# Interface mutations in a minibinder against a bacterial restriction endonuclease

The target is a bacterial restriction endonuclease, modelled with this sequence: MLGSENRTVRKNGKEQVSLRTVREMHHEYVDAFRLKILNQLKCLNPYEFEKFCMNLLEVYGFIDLSVTQKSRDGGIDGFGKLKIGLAYMNVAFQCKRWNTGVVARKEIDAFRGAIQGEYEQGIFFTTSSFTKEAMNYSIKQGAVPVILIDGNMIVDFMIEKQFGIEHENLPIYINALDQILS

The starting minibinder has this sequence: QNRSSADYREFLILVQRRARRYAREALDDDDDDDDDDDDDDDFKEYGRNFRAWLRRVERLFELSER

All structures and changes in binding described here are computed predictions, not measurements.

## 1. Asp7Asn/Ala26Ser

In the Asp7Asn/Ala26Ser mutant, the predicted interaction with the target is preserved. In the binder's first helix, Asn7 still rests against target Tyr60, and a hydrogen bond to target Lys161 replaces the aspartate's salt bridge. Ser26 loses the alanine's contact with target Lys132, while binder Val15 and Trp53 gain contacts with target Met153 and Ile139, respectively. These changes may offset one another, and the starting design remains the parent sequence.

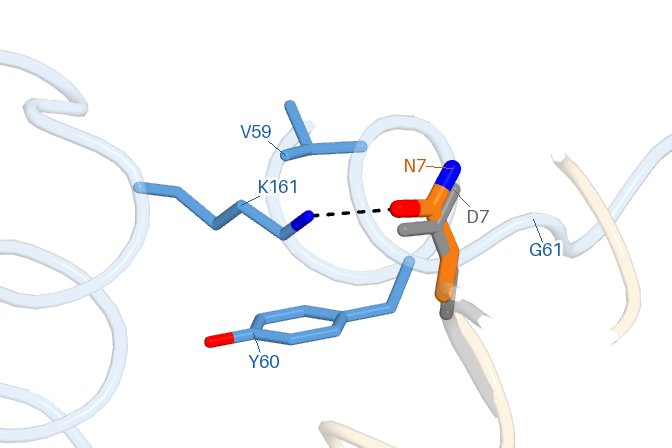
Asp7Asn, with the old side chain in gray, the new one in orange, and target residues including Tyr60 and Lys161 in blue. Only one of the repeated predictions is pictured each time, with dashes for its possible hydrogen bonds; the text counts only contacts that most of the models share.

## 2. Trp53Phe

With Trp53Phe, the design is predicted to rank above the parent sequence as a binder. In the second helix, the tryptophan lies against target Gln121, Pro145 and Ile147, whereas phenylalanine keeps only the nonpolar partners, Pro145 and Ile147. The smaller, purely hydrocarbon ring may fit this patch more comfortably. This mutant becomes the parent sequence.

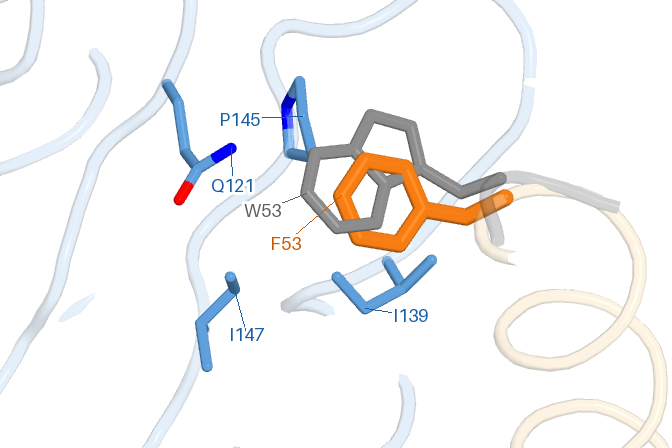
Trp53Phe with target Gln121, Ile139, Pro145 and Ile147.

## 3. Tyr8Gln/Leu14Ile

For Tyr8Gln/Leu14Ile, predicted affinity worsens sharply. In the parent's first helix, Tyr8 lies against target Phe62 and Leu82 and hydrogen-bonds to target Gln121, while Leu14 meets target Phe157 and Glu160. The mutant cannot be placed reliably on the target. Losing the aromatic ring, adding a β-branched residue to the helix, or both could be responsible, and neither mutation is kept.

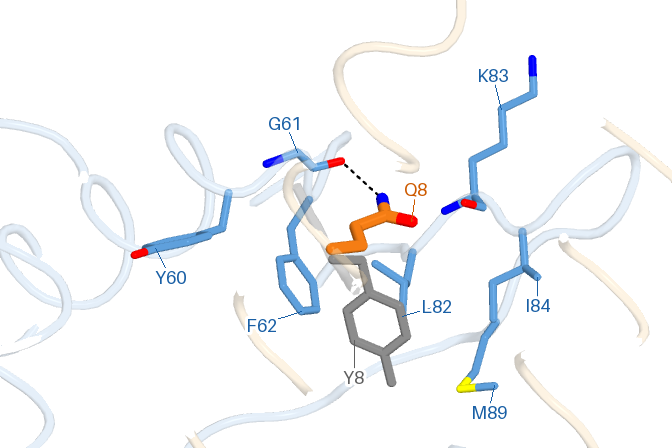
Tyr8Gln with target residues including Tyr60, Phe62 and Leu82.

## 4. Ser5Thr/Tyr8Arg

In the Ser5Thr/Tyr8Arg mutant, the modelled interaction is greatly weakened. Binder Ser5 only grazes target Lys83, whereas arginine at position 8 brings a flexible, charged chain to the nonpolar surface of target Phe62 and Leu82. The arginine is therefore the likelier cause, although the paired mutations and the lack of a dependable complex leave this unproven. The parent sequence stands.

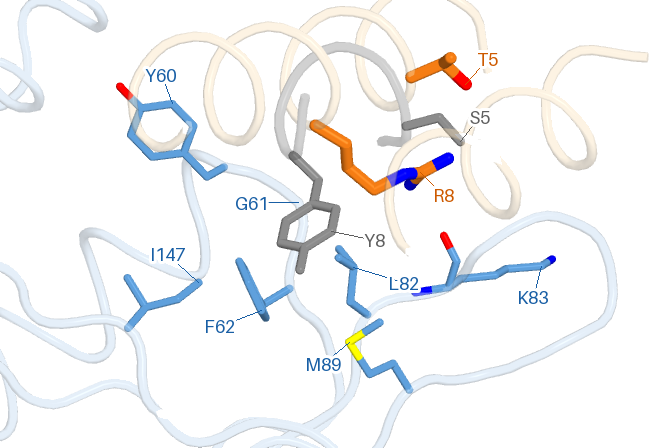
Ser5Thr/Tyr8Arg with target residues including Phe62, Leu82 and Lys83.

## 5. Phe11Val

With Phe11Val, the design is expected to bind far less well than the parent sequence. Binder Phe11 projects from the first helix into a hydrophobic pocket of target Leu57, Tyr60, Ile123, Ile147, Ile149 and Phe157. Valine is also nonpolar, but is probably too short to fill this space. No convincing binding mode emerges, and phenylalanine is retained.

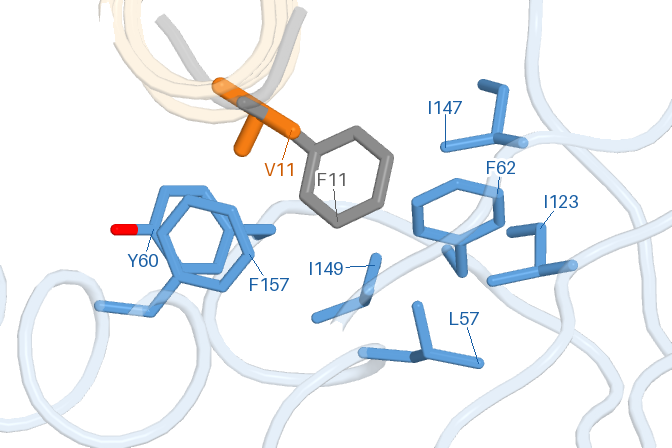
Phe11Val with target residues including Leu57, Ile123, Ile149 and Phe157.

## 6. Tyr8Asn

For Tyr8Asn, computed affinity falls steeply, and the binder's placement becomes uncertain. This single mutation shows that a change at binder position 8 suffices to disrupt the model. Asparagine could in principle keep the main-chain hydrogen bond to target Tyr60, so the loss probably reflects its inability to cover target Phe62 and Leu82 or reach target Gln121. The mutation is discarded.

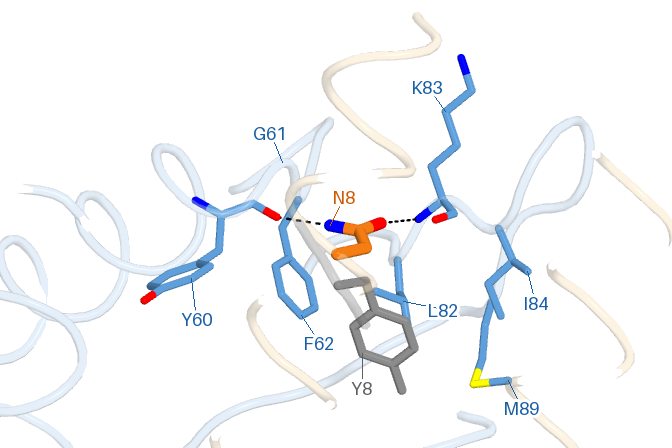
Tyr8Asn with target residues including Tyr60, Phe62 and Leu82.

## 7. Asp42Gln

In the Asp42Gln mutant, the predicted interaction is essentially unchanged. Asp42, in the binder's second helix, makes a backbone hydrogen bond with target Asn136, and glutamine instead rests against that residue. The negative charge appears dispensable here, but removing it brings no clear advantage, so the parent sequence is kept.

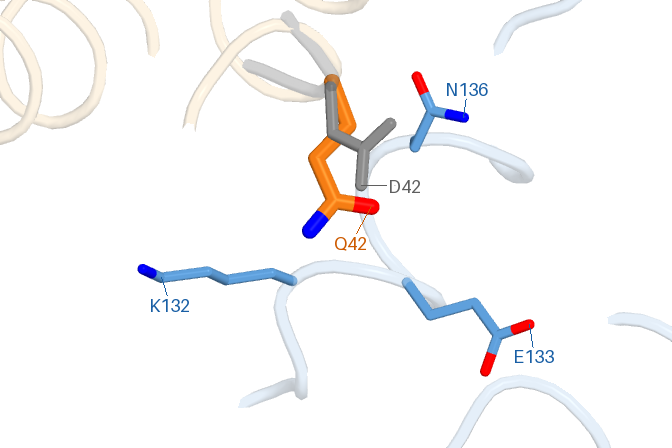
Asp42Gln with target Lys132, Glu133 and Asn136.

## 8. Tyr46Lys

With Tyr46Lys, the design ranks far below the parent sequence in predicted binding. Tyr46 spreads from the second helix across target Met135, Asn136 and Ile139, while the mutant has no reliable bound arrangement. A narrow, charged lysine presumably cannot replace a broad ring on this partly hydrophobic surface. Tyrosine is retained.

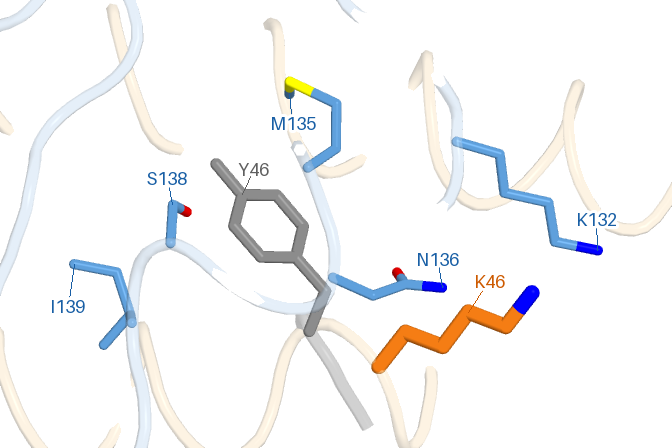
Tyr46Lys with target residues including Met135, Asn136 and Ile139.

## 9. Tyr8Leu

For Tyr8Leu, predicted affinity worsens greatly, and no trustworthy complex is obtained. Leucine is chemically compatible with target Phe62 and Leu82, but lacks both the flat ring and a hydroxyl for target Gln121. Hydrophobicity alone thus seems insufficient at binder position 8, although the roles of ring and hydroxyl remain unseparated. The parent sequence is unchanged.

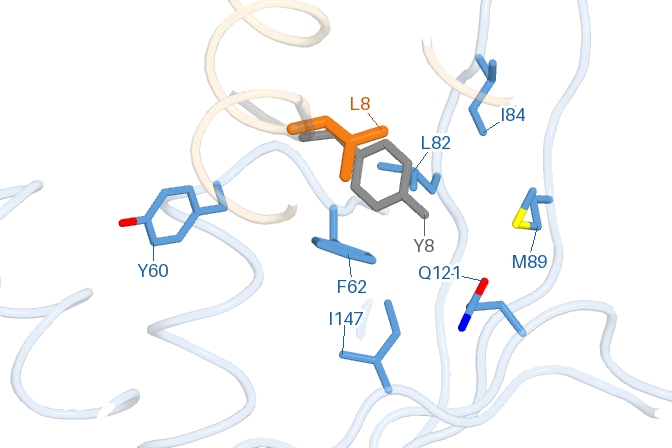
Tyr8Leu with target residues including Phe62, Leu82 and Gln121.

## 10. Phe11Ile

In the Phe11Ile mutant, the computed interaction is severely weakened. Isoleucine is larger than valine, yet it too leaves the binder without a well-defined position. The pocket around target Leu57, Ile149 and Phe157 seems to need the reach and flatness of phenylalanine, which neither β-branched residue supplies. The mutation is dropped.

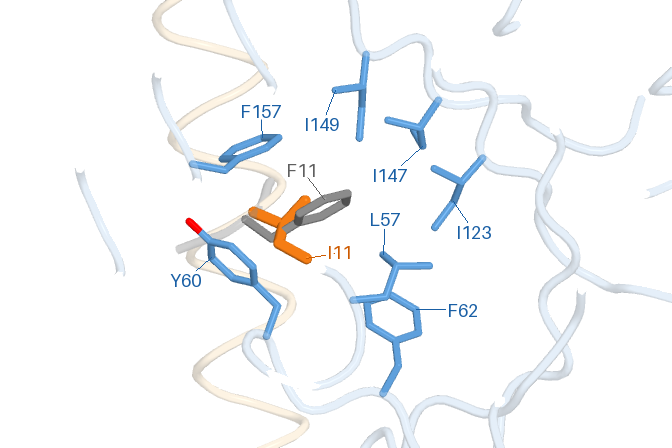
Phe11Ile with target residues including Leu57, Tyr60, Ile149 and Phe157.

## 11. Ala26Gln

With Ala26Gln, the design is predicted to rank alongside the parent sequence. Neither the parent's alanine nor the glutamine makes a lasting target contact from this late position in the first helix, which probably explains the tolerance. Alanine stays.

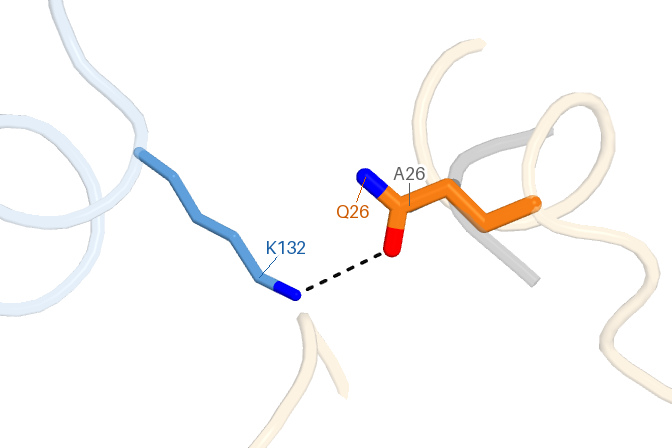
Ala26Gln with target Lys132, the old binder superimposed on the new pose.

## 12. Glu10Leu

For Glu10Leu, predicted affinity improves. In the first helix, Glu10 forms a salt bridge with target Lys161 but also sits near the like charge of target Glu160. Leucine gives up the bridge and removes the repulsion while still lying against target Tyr60 and Glu160. Binder Leu14, Val15 and Tyr22 also gain packing against target Tyr60, Phe157 and Asp150, respectively. Charge relief and closer packing plausibly outweigh the lost ion pair, and this mutant becomes the parent sequence.

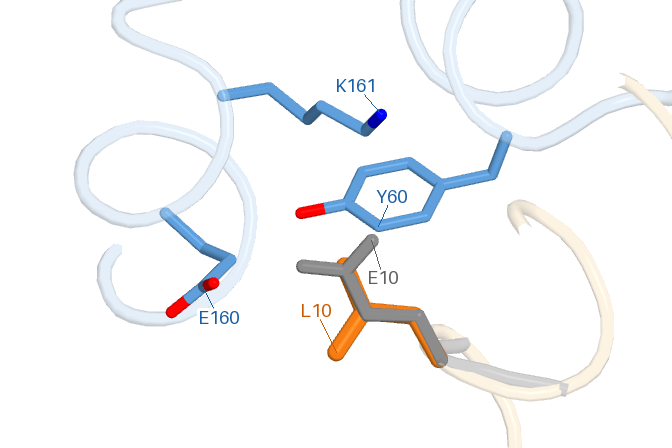
Glu10Leu with target Tyr60, Glu160 and Lys161.

## 13. Phe11Tyr/Tyr22Trp

In the Phe11Tyr/Tyr22Trp mutant, the modelled interaction is much weaker, and the complex is no longer predicted with confidence. Tyrosine at binder position 11 would push a hydroxyl into the hydrophobic pocket. Farther along the helix, tryptophan would probably disturb the hydrogen bonds from Tyr22 to target Asp150 and Asn152. Either could explain the loss, and neither mutation is carried forward.

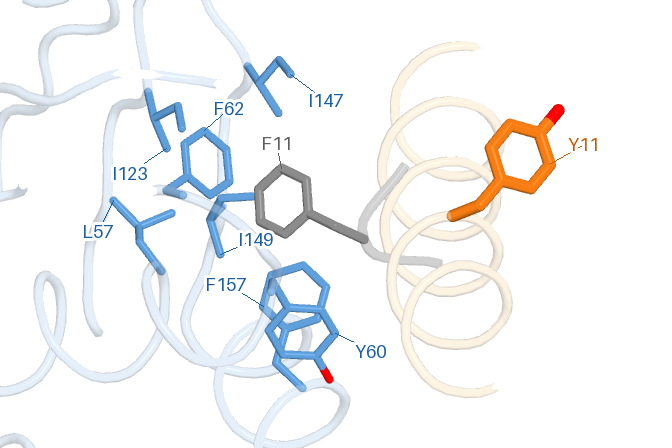
Phe11Tyr, superimposed on the earlier design's pose, with target residues including Leu57, Ile123 and Phe157.

## 14. Ser4Gly

With Ser4Gly, the design is expected to bind about as well as the parent sequence. Ser4, near the start of the first helix, rests on target Gly61, whereas glycine only brushes target Tyr60 and Gly61. The serine side chain appears to contribute little, and the parent sequence stands.

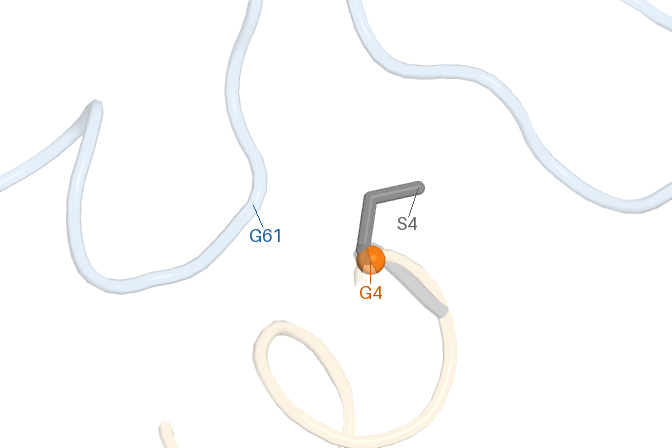
Ser4Gly with target Gly61.

## 15. Ser4Gly/Phe61Ile

For Ser4Gly/Phe61Ile, computed affinity improves. Binder Gly4 again makes only glancing contact. Late in the second helix, Phe61 lies against target Ile84, while its isoleucine replacement merely skims target Ile84 and Gly85. Elsewhere, binder Ser5 gains hydrogen bonds to the backbone of target Lys83 and Gly85, and binder Leu12 takes over from Phe11 and Val15 against target Ile147.

Because Ser4Gly alone is neutral, the gain points to Phe61Ile, by itself or together with the glycine. The smaller side chain may let this target loop settle against the first helix. Both mutations enter the parent sequence.

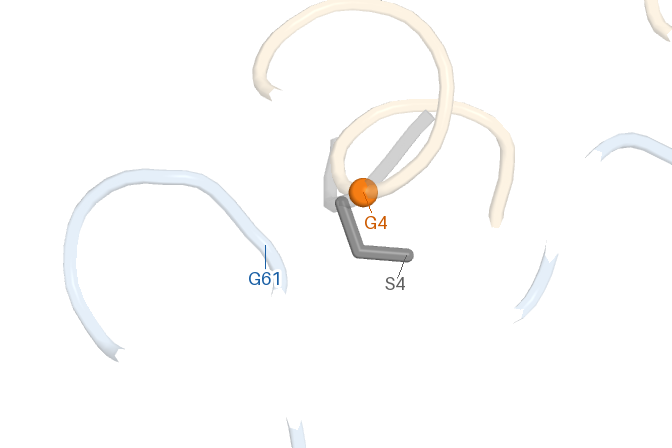
Ser4Gly in the double mutant, with target Gly61.

## 16. Phe43Leu

In the Phe43Leu mutant, the predicted interaction is preserved. Leucine keeps the phenylalanine's contacts from the second helix to target Lys132 and Met135, and binder Asp42 gains a hydrogen bond to target Asn136. An aliphatic side chain apparently serves as well as a ring here, but the mutation is not adopted.

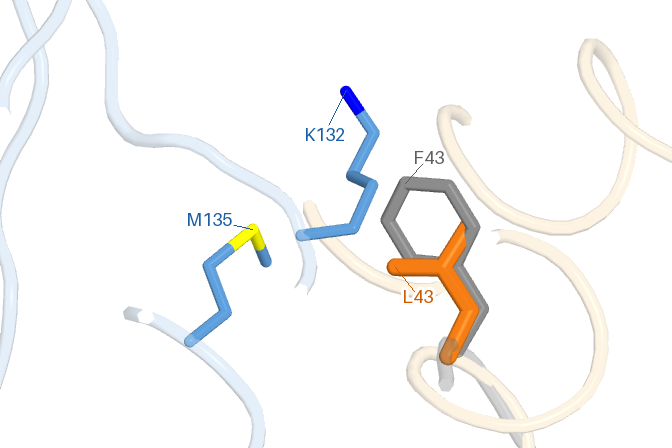
Phe43Leu with target Lys132 and Met135.

## 17. Asp42Leu

With Asp42Leu, the design ranks level with the parent sequence in predicted binding. In this parent, Asp42 touches target Lys132, and leucine keeps that contact while also reaching target Asn136. As with glutamine, the result suggests a peripheral position with little chemical preference. Aspartate is retained.

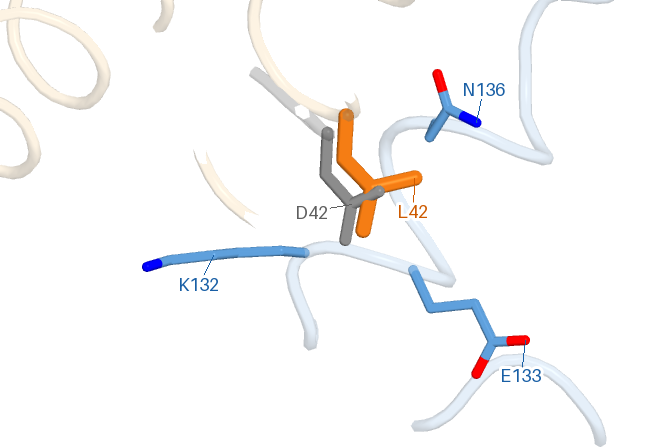
Asp42Leu with target Lys132, Glu133 and Asn136.

## 18. Ser64Val

For Ser64Val, predicted affinity worsens. Near the end of the second helix, Ser64 sits against target Gly85 and Leu86, whereas valine meets target Ile84 and Gly85. Binder Val15 regains contact with target Ile147, but binder Ser5 loses its hydrogen bonds to the backbone of target Lys83 and Gly85. The branched side chain may shift this loop away from the first helix. The mutation is discarded.

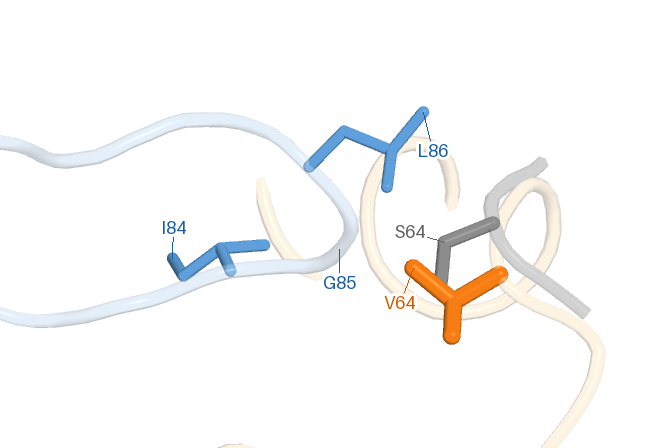
Ser64Val with target Ile84, Gly85 and Leu86.

## The final design and the target's preferences

The best design is mutant 15, which carries Ser4Gly/Glu10Leu/Trp53Phe/Phe61Ile: QNRGSADYRLFLILVQRRARRYAREALDDDDDDDDDDDDDDDFKEYGRNFRAFLRRVERLIELSER

It is predicted to bind far better than the starting design, and its interface is modelled with confidence.

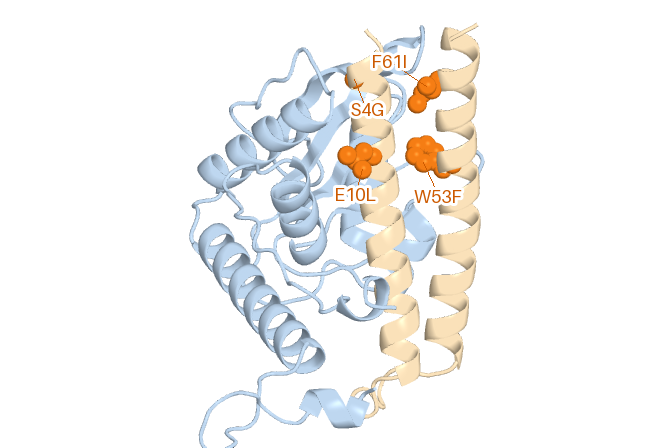
The final complex, with the target in pale blue, the binder in pale orange and the side chains that differ from the start as orange spheres.

The predictions favor an interface carried by aromatic residues at binder positions 8, 11 and 46. Tyr8 covers target Phe62, Leu82 and Ile84 and hydrogen-bonds to target Gln121. Phe11 fills the pocket around target Leu57, Ile123, Ile149 and Phe157, and Tyr46 lies across target Met135 and Asn136. Every mutant that alters one of these anchors fares far worse, so smaller, aliphatic or charged replacements are best avoided. Binder Tyr22 offers hydrogen bonds to target Asp150 and Asn152, although its importance is not tested alone.

Around these anchors, the predictions favor leucine over glutamate at binder position 10, beside target Glu160, and phenylalanine over tryptophan at position 53. Binder positions 26 and 42 are permissive, and position 43 accepts either leucine or phenylalanine. Near the target loop from Lys83 to Leu86, they favor modest bulk on the binder: isoleucine at position 61, tested with glycine at position 4, and serine rather than valine at position 64, a combination in which binder Ser5 hydrogen-bonds to the loop's backbone.